How does a small protein grip a surface crowded with positive charge? The site considered here, on the protein component of ribonuclease P from a Planctomycetota bacterium, mixes arginines and lysines with aromatic rings and stretches of backbone. Arginine can pair with an acid, donate hydrogen bonds to a neutral group or lie against a greasy side chain, so a designer has several chemistries to choose among. All the structures and binding effects described here are predicted, and none is measured.

The target sequence is: MQPSPTDLRFPLARHRLNGAGFQRAYRHGRRARGSSFTVVVHPNGLKVRRMGLSVGKRCWKSAVRRNRVRRVFREAFRLVQAQLPQGIDVVLIASTPRLEPDLHLIQSDLNKLGWKAWRRYHEAHPELGSSETDG

The starting binder, a 72-residue minibinder, is: SREERIDELIDELLALLLASEDAETRAIARRARAASSREDRIEKLMRIFIEYGIDDEEADDKMQEIFDLEDQ

This is the structural model for those sequences.
């Protein structure tokens, strides 16, 4: 299957957090805990959304299995990110053994949890309330 | 004080992790306990959550509270 034009318009390097960015978002962001994974969000001051991803070694002993999970989460982010608040860093933490790597379910949950975490960020930082979107 | 509350939360979090049935979780928690500074201990604790993985809401909430107090 040939890559679509959308694949050429979503350069992974611009949308991927480095280690320092990951730690900053994790420490200072706000999270929404789902049944299969957790989403943490933090504003980045840019016009792009970026993603950091952790697939925990406790529940996912096989590197091959972890890489498959990573691919599904990256694809879900690529498909959903335009629906999320602009200018956020998004940290995804997949550490529950019940996680099934179903692209459509992950897309749906990513959207819901991303907005929930963003609302919690604004609740914790009321001085930023003018940047809120209507829910 | 704020520092005393952070230290209390660290001790509570370590107690939760040291009570884990998972031997690797306990080993990583012991290394965090042995850290030479509060900053290094918090860093090691954070890495348990983001690199190894913890599925425990109480532990996760304590980690978040530590970060919130650091930001005050």
């Amino acid at each position: 299957m040939q890559p679509s034009p959308t694949d050429l318009r979503f350069p992974l390097a611009r949308h991927r957090l480095n280690g320092a960015g990951f730690q900053r978002a994790y420490r200072h962001g706000r999270r929404a805990r789902g049944s299969s994974f957790t989403v943490v969000v933090h504003p980045n001051g840019l016009k792009v959304r970026r993603m950091g991803l952790s697939v925990g070694k406790r529940c996912w002993k096989s590197a091959v299995r972890r890489n498959r999970v990573r691919r599904v989460f990256r694809e879900a982010f690529r498909l959903v990110q335009a629906q999320l608040p602009q200018g956020i860093d998004v940290v995804l933490i997949a550490s529950t053994p019940r996680l099934e790597p179903d692209l459509h379910l992950i897309q749906s949950d990513l959207n819901k949890l991303g907005w929930k975490a963003w609302r919690r960020y604004h609740e914790a930082h009321p001085e930023l309330g003018s940047s809120e979107t209507d829910g | 004080s704020r520092e005393e509350r952070i230290d209390e939360l660290i001790d509570e979090l370590l107690a939760l992790l040291l009570a884990s049935e998972d031997a690797e979780t306990r080993a990583i928690a012991r290394r965090a306990r042995a850290a030479s500074s509060r900053e290094d201990r918090i860093e090691k604790l954070m890495r348990i959550f983001i690199e190894y993985g913890i599925d425990d809401e109480e532990a996760d909430d304590k980690m978040q509270e530590i970060f919130d107090l650091e930001d005050q």

The binder presents its third and fourth helices and the loop between them. Its Met46, Ile50 and Phe67 gather around target Tyr26, while its acidic residues face target Arg27, Arg30, Arg31 and Arg33. Every substitution is made in the binder, and each mutant is compared with the parent sequence, meaning the best design up to that point.

Is the F67Y mutant predicted to bind more strongly or more weakly than the parent sequence? More weakly, so it is set aside. In helix 4, Tyr67 rests against target Tyr26 and Arg27 just as phenylalanine does. The contacts do not explain the loss, though the added hydroxyl may be hard to accommodate without a partner.

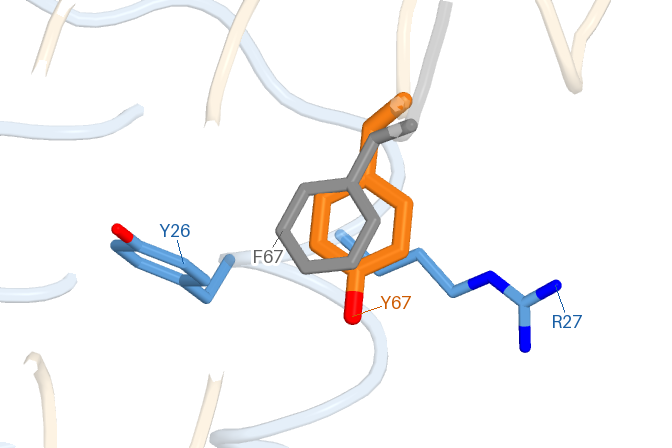
F67Y beside target Tyr26 and Arg27, with the old side chain in gray, the new one in orange and target residues in blue. Here and below, any dashes link polar atoms that lie close in one sampled model; the text goes by what most predictions agree on, which may be fewer bonds.

Does combining E57A and Q64L do anything to predicted binding? Yes, it weakens it greatly. Both positions lie in helix 4. Glu57 leans on target Arg33, whereas alanine makes no lasting contact, and leucine only grazes target Arg31, to which Gln64 hydrogen-bonds. Binder Glu39 gains a salt bridge to target Arg27, but contacts with target Lys57 and Arg58 fall away. Removing polar groups beside arginines is probably costly, although either substitution could be responsible.

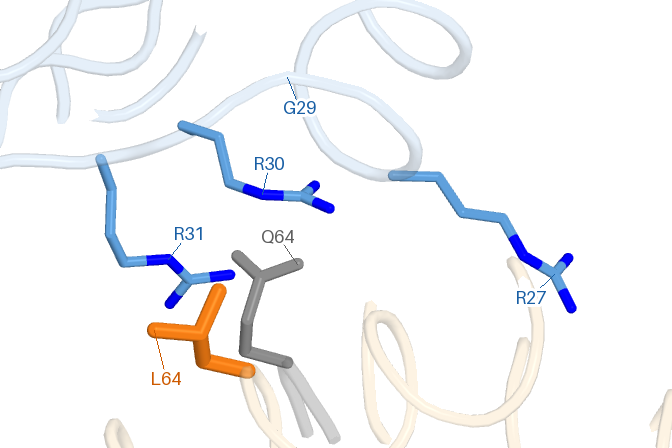
Q64L near target Arg27, Gly29, Arg30 and Arg31.

Should F49Y and E57Q go into an affinity-maturation round? No, together they are predicted to undermine binding. Position 49, in helix 3, merely brushes target Tyr26 with either ring, and the tyrosine loses a faint contact with target Ile93. Gln57 stays against target Arg33 and adds a hydrogen bond, while binder Asp55 stops leaning on target Thr96. The lost charge may matter, but the new hydroxyl could equally be at fault.

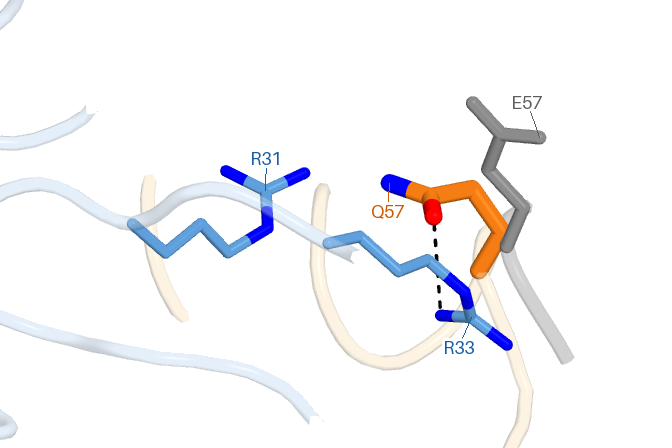
E57Q with target Arg31 and Arg33.

Is the D61Y mutant a stronger or weaker binder in the model? Neither, it is about on par with the parent sequence, which stays. Neither aspartate nor tyrosine at this helix 4 position keeps hold of the target here, which probably explains the indifference.

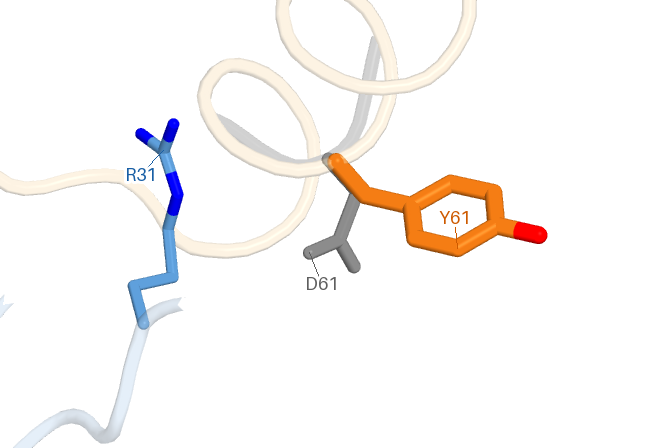
D61Y near target Arg31.

Do D55S and D60E change computed binding at all? Not really, the pair is neutral and is not kept. In the loop, Asp55 forms a salt bridge with target Arg33 and a hydrogen bond with target Thr96, while serine just skims target Ser95. In helix 4, Glu60 keeps the bridge that aspartate makes to target Arg33 but lets go of target Arg31. Those lost bonds may be dispensable, or a new backbone hydrogen bond from binder Glu51 to target Lys57 may compensate.

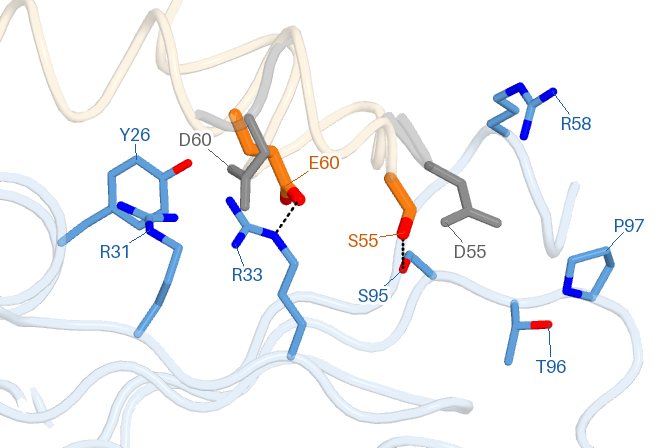
D55S and D60E among target residues including Arg31, Arg33, Ser95 and Thr96.

Does G53S belong in the maturation round? No, it is expected to reduce binding. Gly53, in the loop, makes a backbone hydrogen bond to target Arg58. Serine instead bonds to the backbone of target Gly56 and Ala94 and sits against Ser95, while binder Tyr52 loses its backbone bonds to target Lys57 and Arg58. Glycine may allow a loop shape that any side chain disturbs.

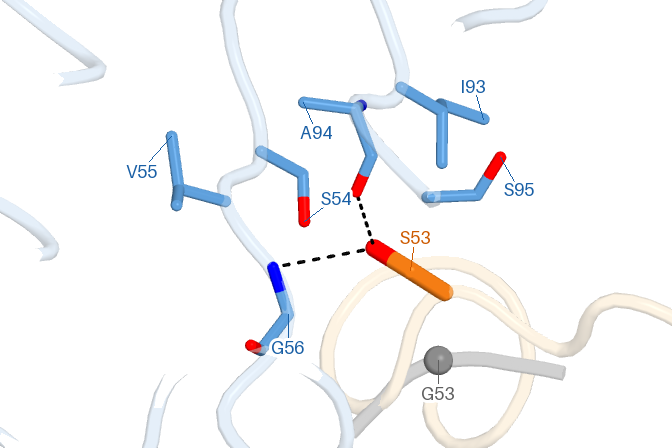
G53S beside target Gly56, Ala94 and Ser95.

Does Q64D make for a stronger or weaker predicted binder? A weaker one. Aspartate turns the glutamine's hydrogen bond with target Arg31 into a salt bridge, and binder Glu39 and Asp71 gain bridges to target Arg27 and Arg30. These contacts look like gains and do not explain the result. Aspartate is shorter than glutamine and less suited to a helix, and it may also crowd the acids already there.

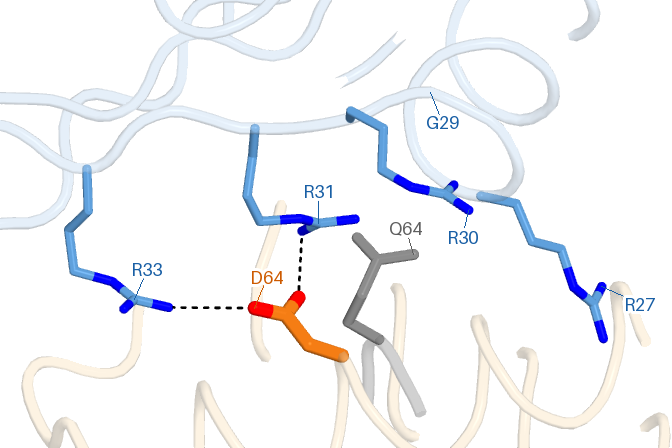
Q64D near target Arg27, Arg30, Arg31 and Arg33.

Do I42N and E70K have any effect on modelled binding? Yes, they weaken it severely, and the mutant cannot be placed reliably on the target. In the parent sequence, Ile42 in helix 3 lightly touches target Arg27, and Glu70 in helix 4 forms a salt bridge with it. Lysine would put positive charge beside that arginine, and asparagine might unsettle helix 3, but the two effects cannot be separated.

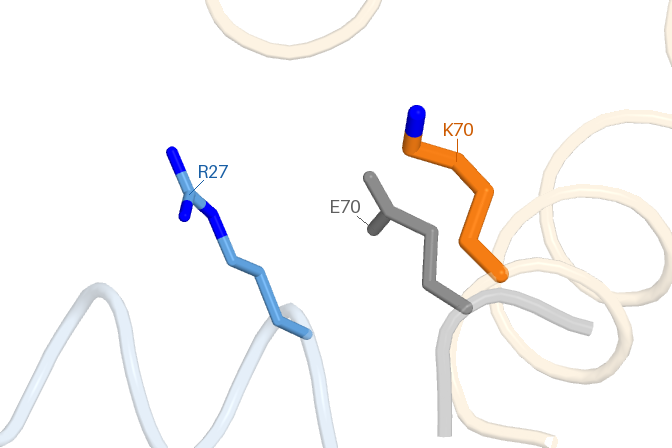
E70K beside target Arg27.

Should D60N go forward for maturation? Yes, it is predicted to boost binding, and this mutant becomes the parent sequence. Asparagine still lies against target Arg31 but gives up aspartate's salt bridges to Arg31 and Arg33. Binder Glu57 now engages target Arg31 through both a salt bridge and a backbone hydrogen bond, and binder Asp55 settles against target Ser95. Binder Tyr52 and Gly53 lose their backbone bonds to the target's Lys57–Arg58 loop. Removing one charge from an acidic cluster plausibly lets its neighbors find better positions.

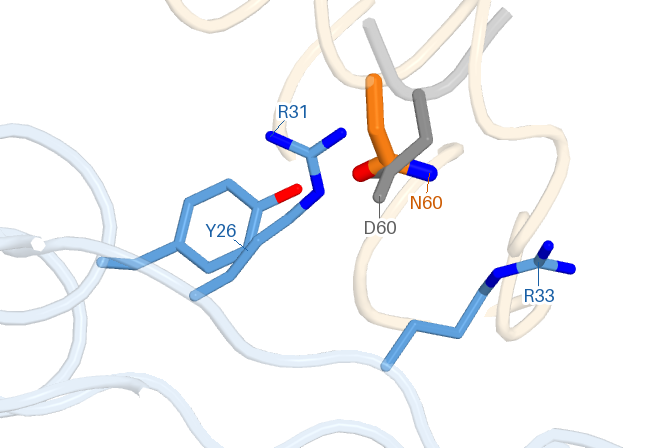
D60N with target Tyr26, Arg31 and Arg33.

With Asn60 in place, is the F67Y mutant expected to be stronger or weaker than the parent sequence? Far weaker. Phe67 nestles against target Tyr26 and Arg27, but with tyrosine there is no trustworthy placement of the binder. As before, the hydroxyl is the only difference, suggesting a spot with little tolerance for it.

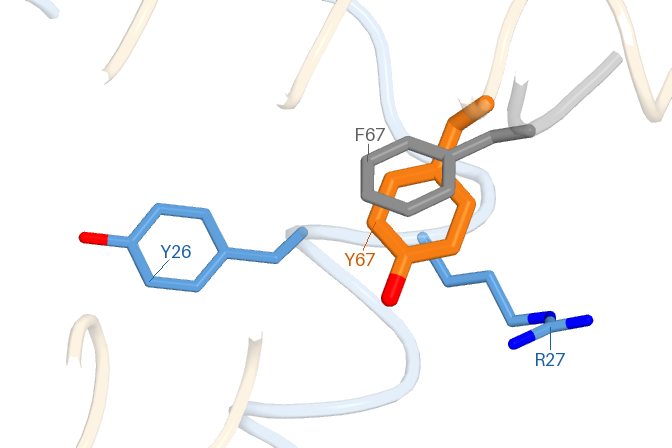
F67Y next to target Tyr26 and Arg27.

Does I50M do anything to predicted binding? Yes, it weakens it sharply. In helix 3, methionine keeps isoleucine's contacts with target Phe22 and Tyr26 and its backbone hydrogen bond to Ser54, and it also reaches target Gln23. Farther off, however, binder Glu57 loses target Arg31, and binder Gln64 loses a hydrogen bond to the backbone of target Arg27. The longer side chain may shift the whole binder away from the fit that compact, branched isoleucine allows.

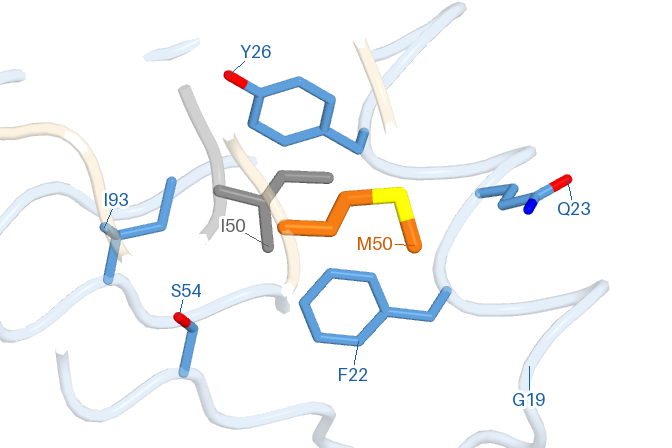
I50M among target Phe22, Gln23, Tyr26 and Ser54.

Are Y52D and G53Y worth taking into maturation? No, the pair is predicted to damage binding badly, leaving its position on the target uncertain. In the parent sequence, Tyr52 at the end of helix 3 lies against target Arg58, and Gly53 passes close to target Ile93, Ala94 and Ser95. Losing one ring and forcing another into a tight loop could each do harm. The latter would agree with G53S.

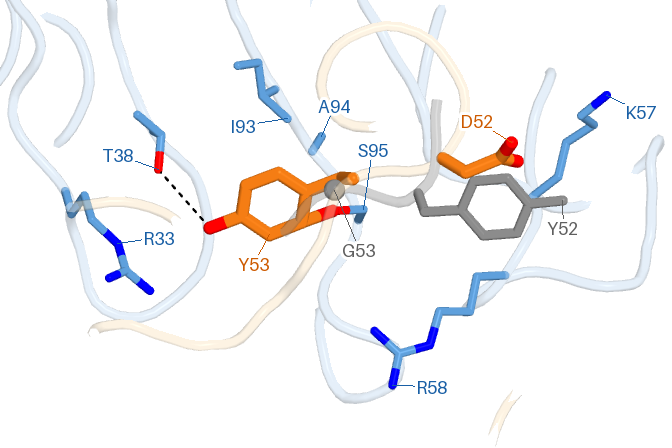
Y52D and G53Y near target Lys57, Arg58, Ile93, Ala94 and Ser95.

Is the mutant with L16M and E70Q a stronger or weaker binder in the computation? Stronger, and it becomes the parent sequence with both substitutions. Position 16, in helix 1, stays clear of the target as either residue. Gln70 replaces the salt bridge to target Arg27 with a neutral hydrogen bond. Keeping that contact with less charge on an acidic helix may help, but so might an effect of methionine on the binder's fold, so neither earns the credit alone.

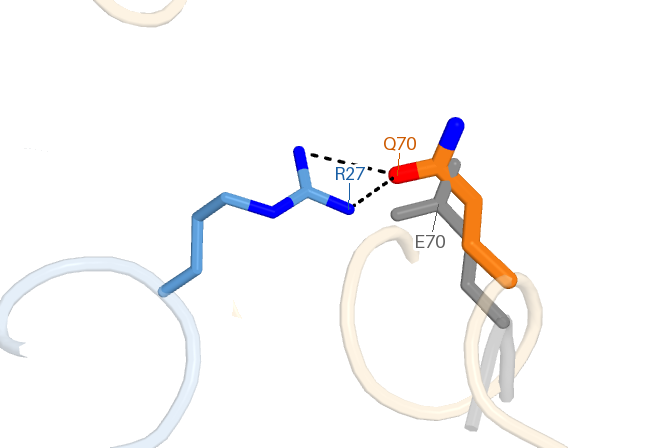
E70Q beside target Arg27.

Do Y52W and D61W alter predicted binding? Yes, they weaken it. Trp52 keeps the tyrosine's contact with target Arg58, adds Lys57 and restores backbone hydrogen bonds to both. Asp61, however, forms a salt bridge with target Arg31 in this parent sequence, and Trp61 finds no lasting partner. Binder Glu57 also loses that arginine. The arrangement around target Arg31 may be worth more than the regained loop contacts, though neither substitution is tested alone.

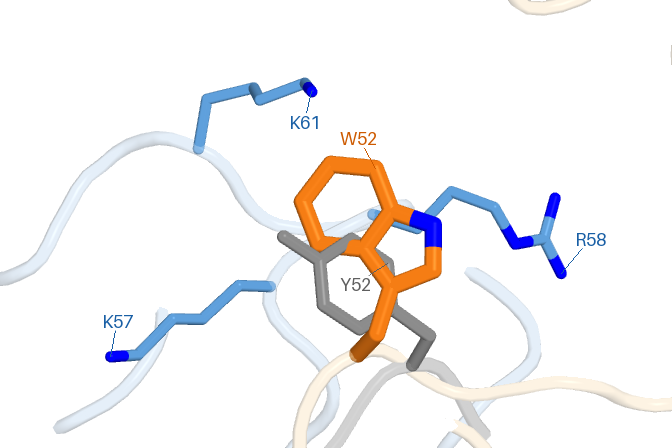
Y52W with target Lys57, Arg58 and Lys61.

Should E57A and F67T enter the maturation round? No, they are expected to undermine binding severely, and no dependable complex emerges. Alanine cannot make the salt bridges that Glu57 forms with target Arg31 and Arg33, and threonine is probably too small to replace the ring against target Tyr26 and Arg27. Either loss might be enough.

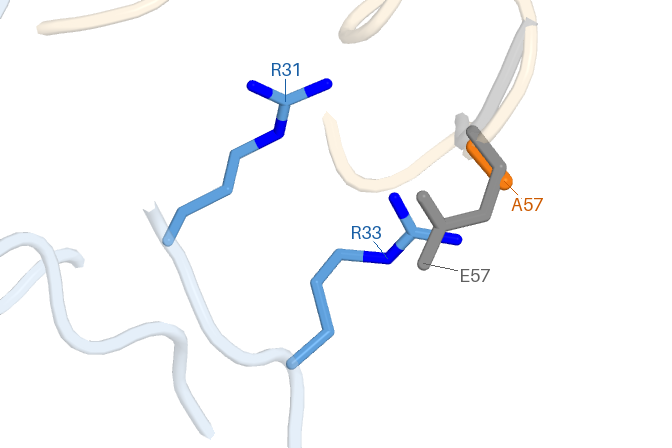
E57A near target Arg31 and Arg33.

Is the D55I mutant predicted to be stronger or weaker than the parent sequence? Much weaker, with no clear placement on the target. Asp55 sits against target Arg33 and Ser95 and hydrogen-bonds to both. Since serine is tolerated here alongside D60E in the starting binder, the trouble may be a bulky, greasy side chain in a polar spot more than the missing charge.

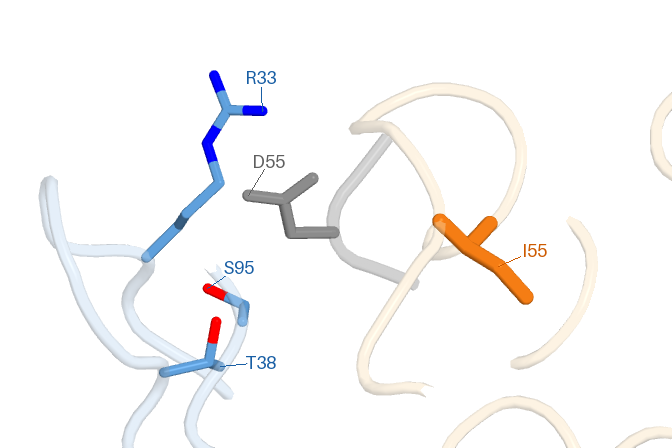
D55I laid onto the parent's pose, near target Arg33, Thr38 and Ser95.

Do F67Y and Q70E make any difference to modelled binding? Yes, they weaken it greatly, and the binder again has no reliable placement. They change the ring against target Tyr26 and Arg27 and return an acid to the position that hydrogen-bonds to Arg27. F67Y is already harmful alone, so this mutant says little about Q70E.

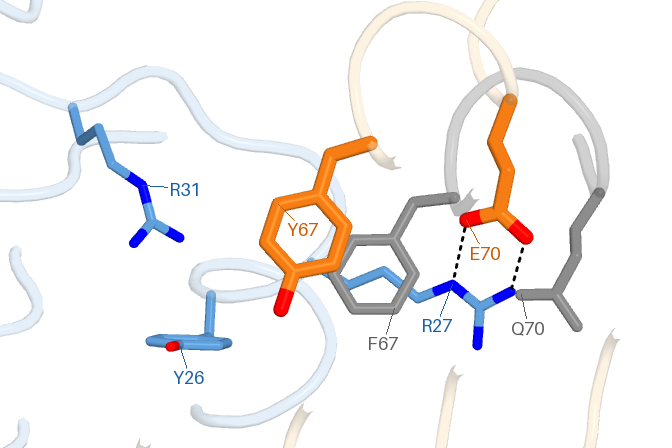
F67Y and Q70E with target Tyr26, Arg27 and Arg31.

The best design overall carries L16M, D60N and E70Q. It is predicted to bind far better than the starting binder, with a confidently modelled interface.

Its sequence is: SREERIDELIDELLAMLLASEDAETRAIARRARAASSREDRIEKLMRIFIEYGIDDEEANDKMQEIFDLQDQ

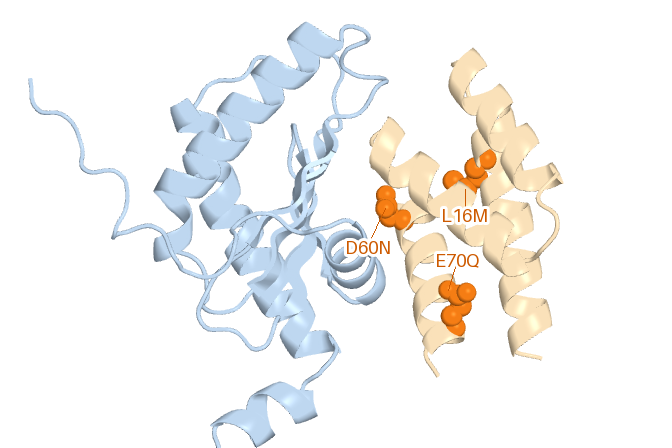
The final complex, with the target in pale blue, the binder in pale orange and side chains that differ from the start as orange spheres.

What, then, does this target want? The predictions favor a closely fitted nonpolar patch around target Phe22, Tyr26 and Arg27, supplied by binder Met46, Ile50 and Phe67. They prefer isoleucine to methionine at 50 and phenylalanine to tyrosine at 67. Along the binder's loop they favor glycine at 53 and a small polar residue at 55, with Tyr52 retained against target Arg58.

Toward the arginines, the predictions favor a mixture of acids and neutral amides. In the final model, binder Glu57 pairs with target Arg31 and Arg33, binder Asp61 with Arg31 and binder Asp68 with Arg30, while binder Asp71 hydrogen-bonds to target His28. Amides do better than aspartate at binder positions 60 and 64, and glutamine may also suit 70, though that evidence comes from a paired change. The predictions argue against bulk in the loop and, less certainly, against stripping the charge from Glu57 or placing lysine beside target Arg27. They also warn against adding an acid simply because an arginine is near, since a new salt bridge can accompany weaker predicted binding.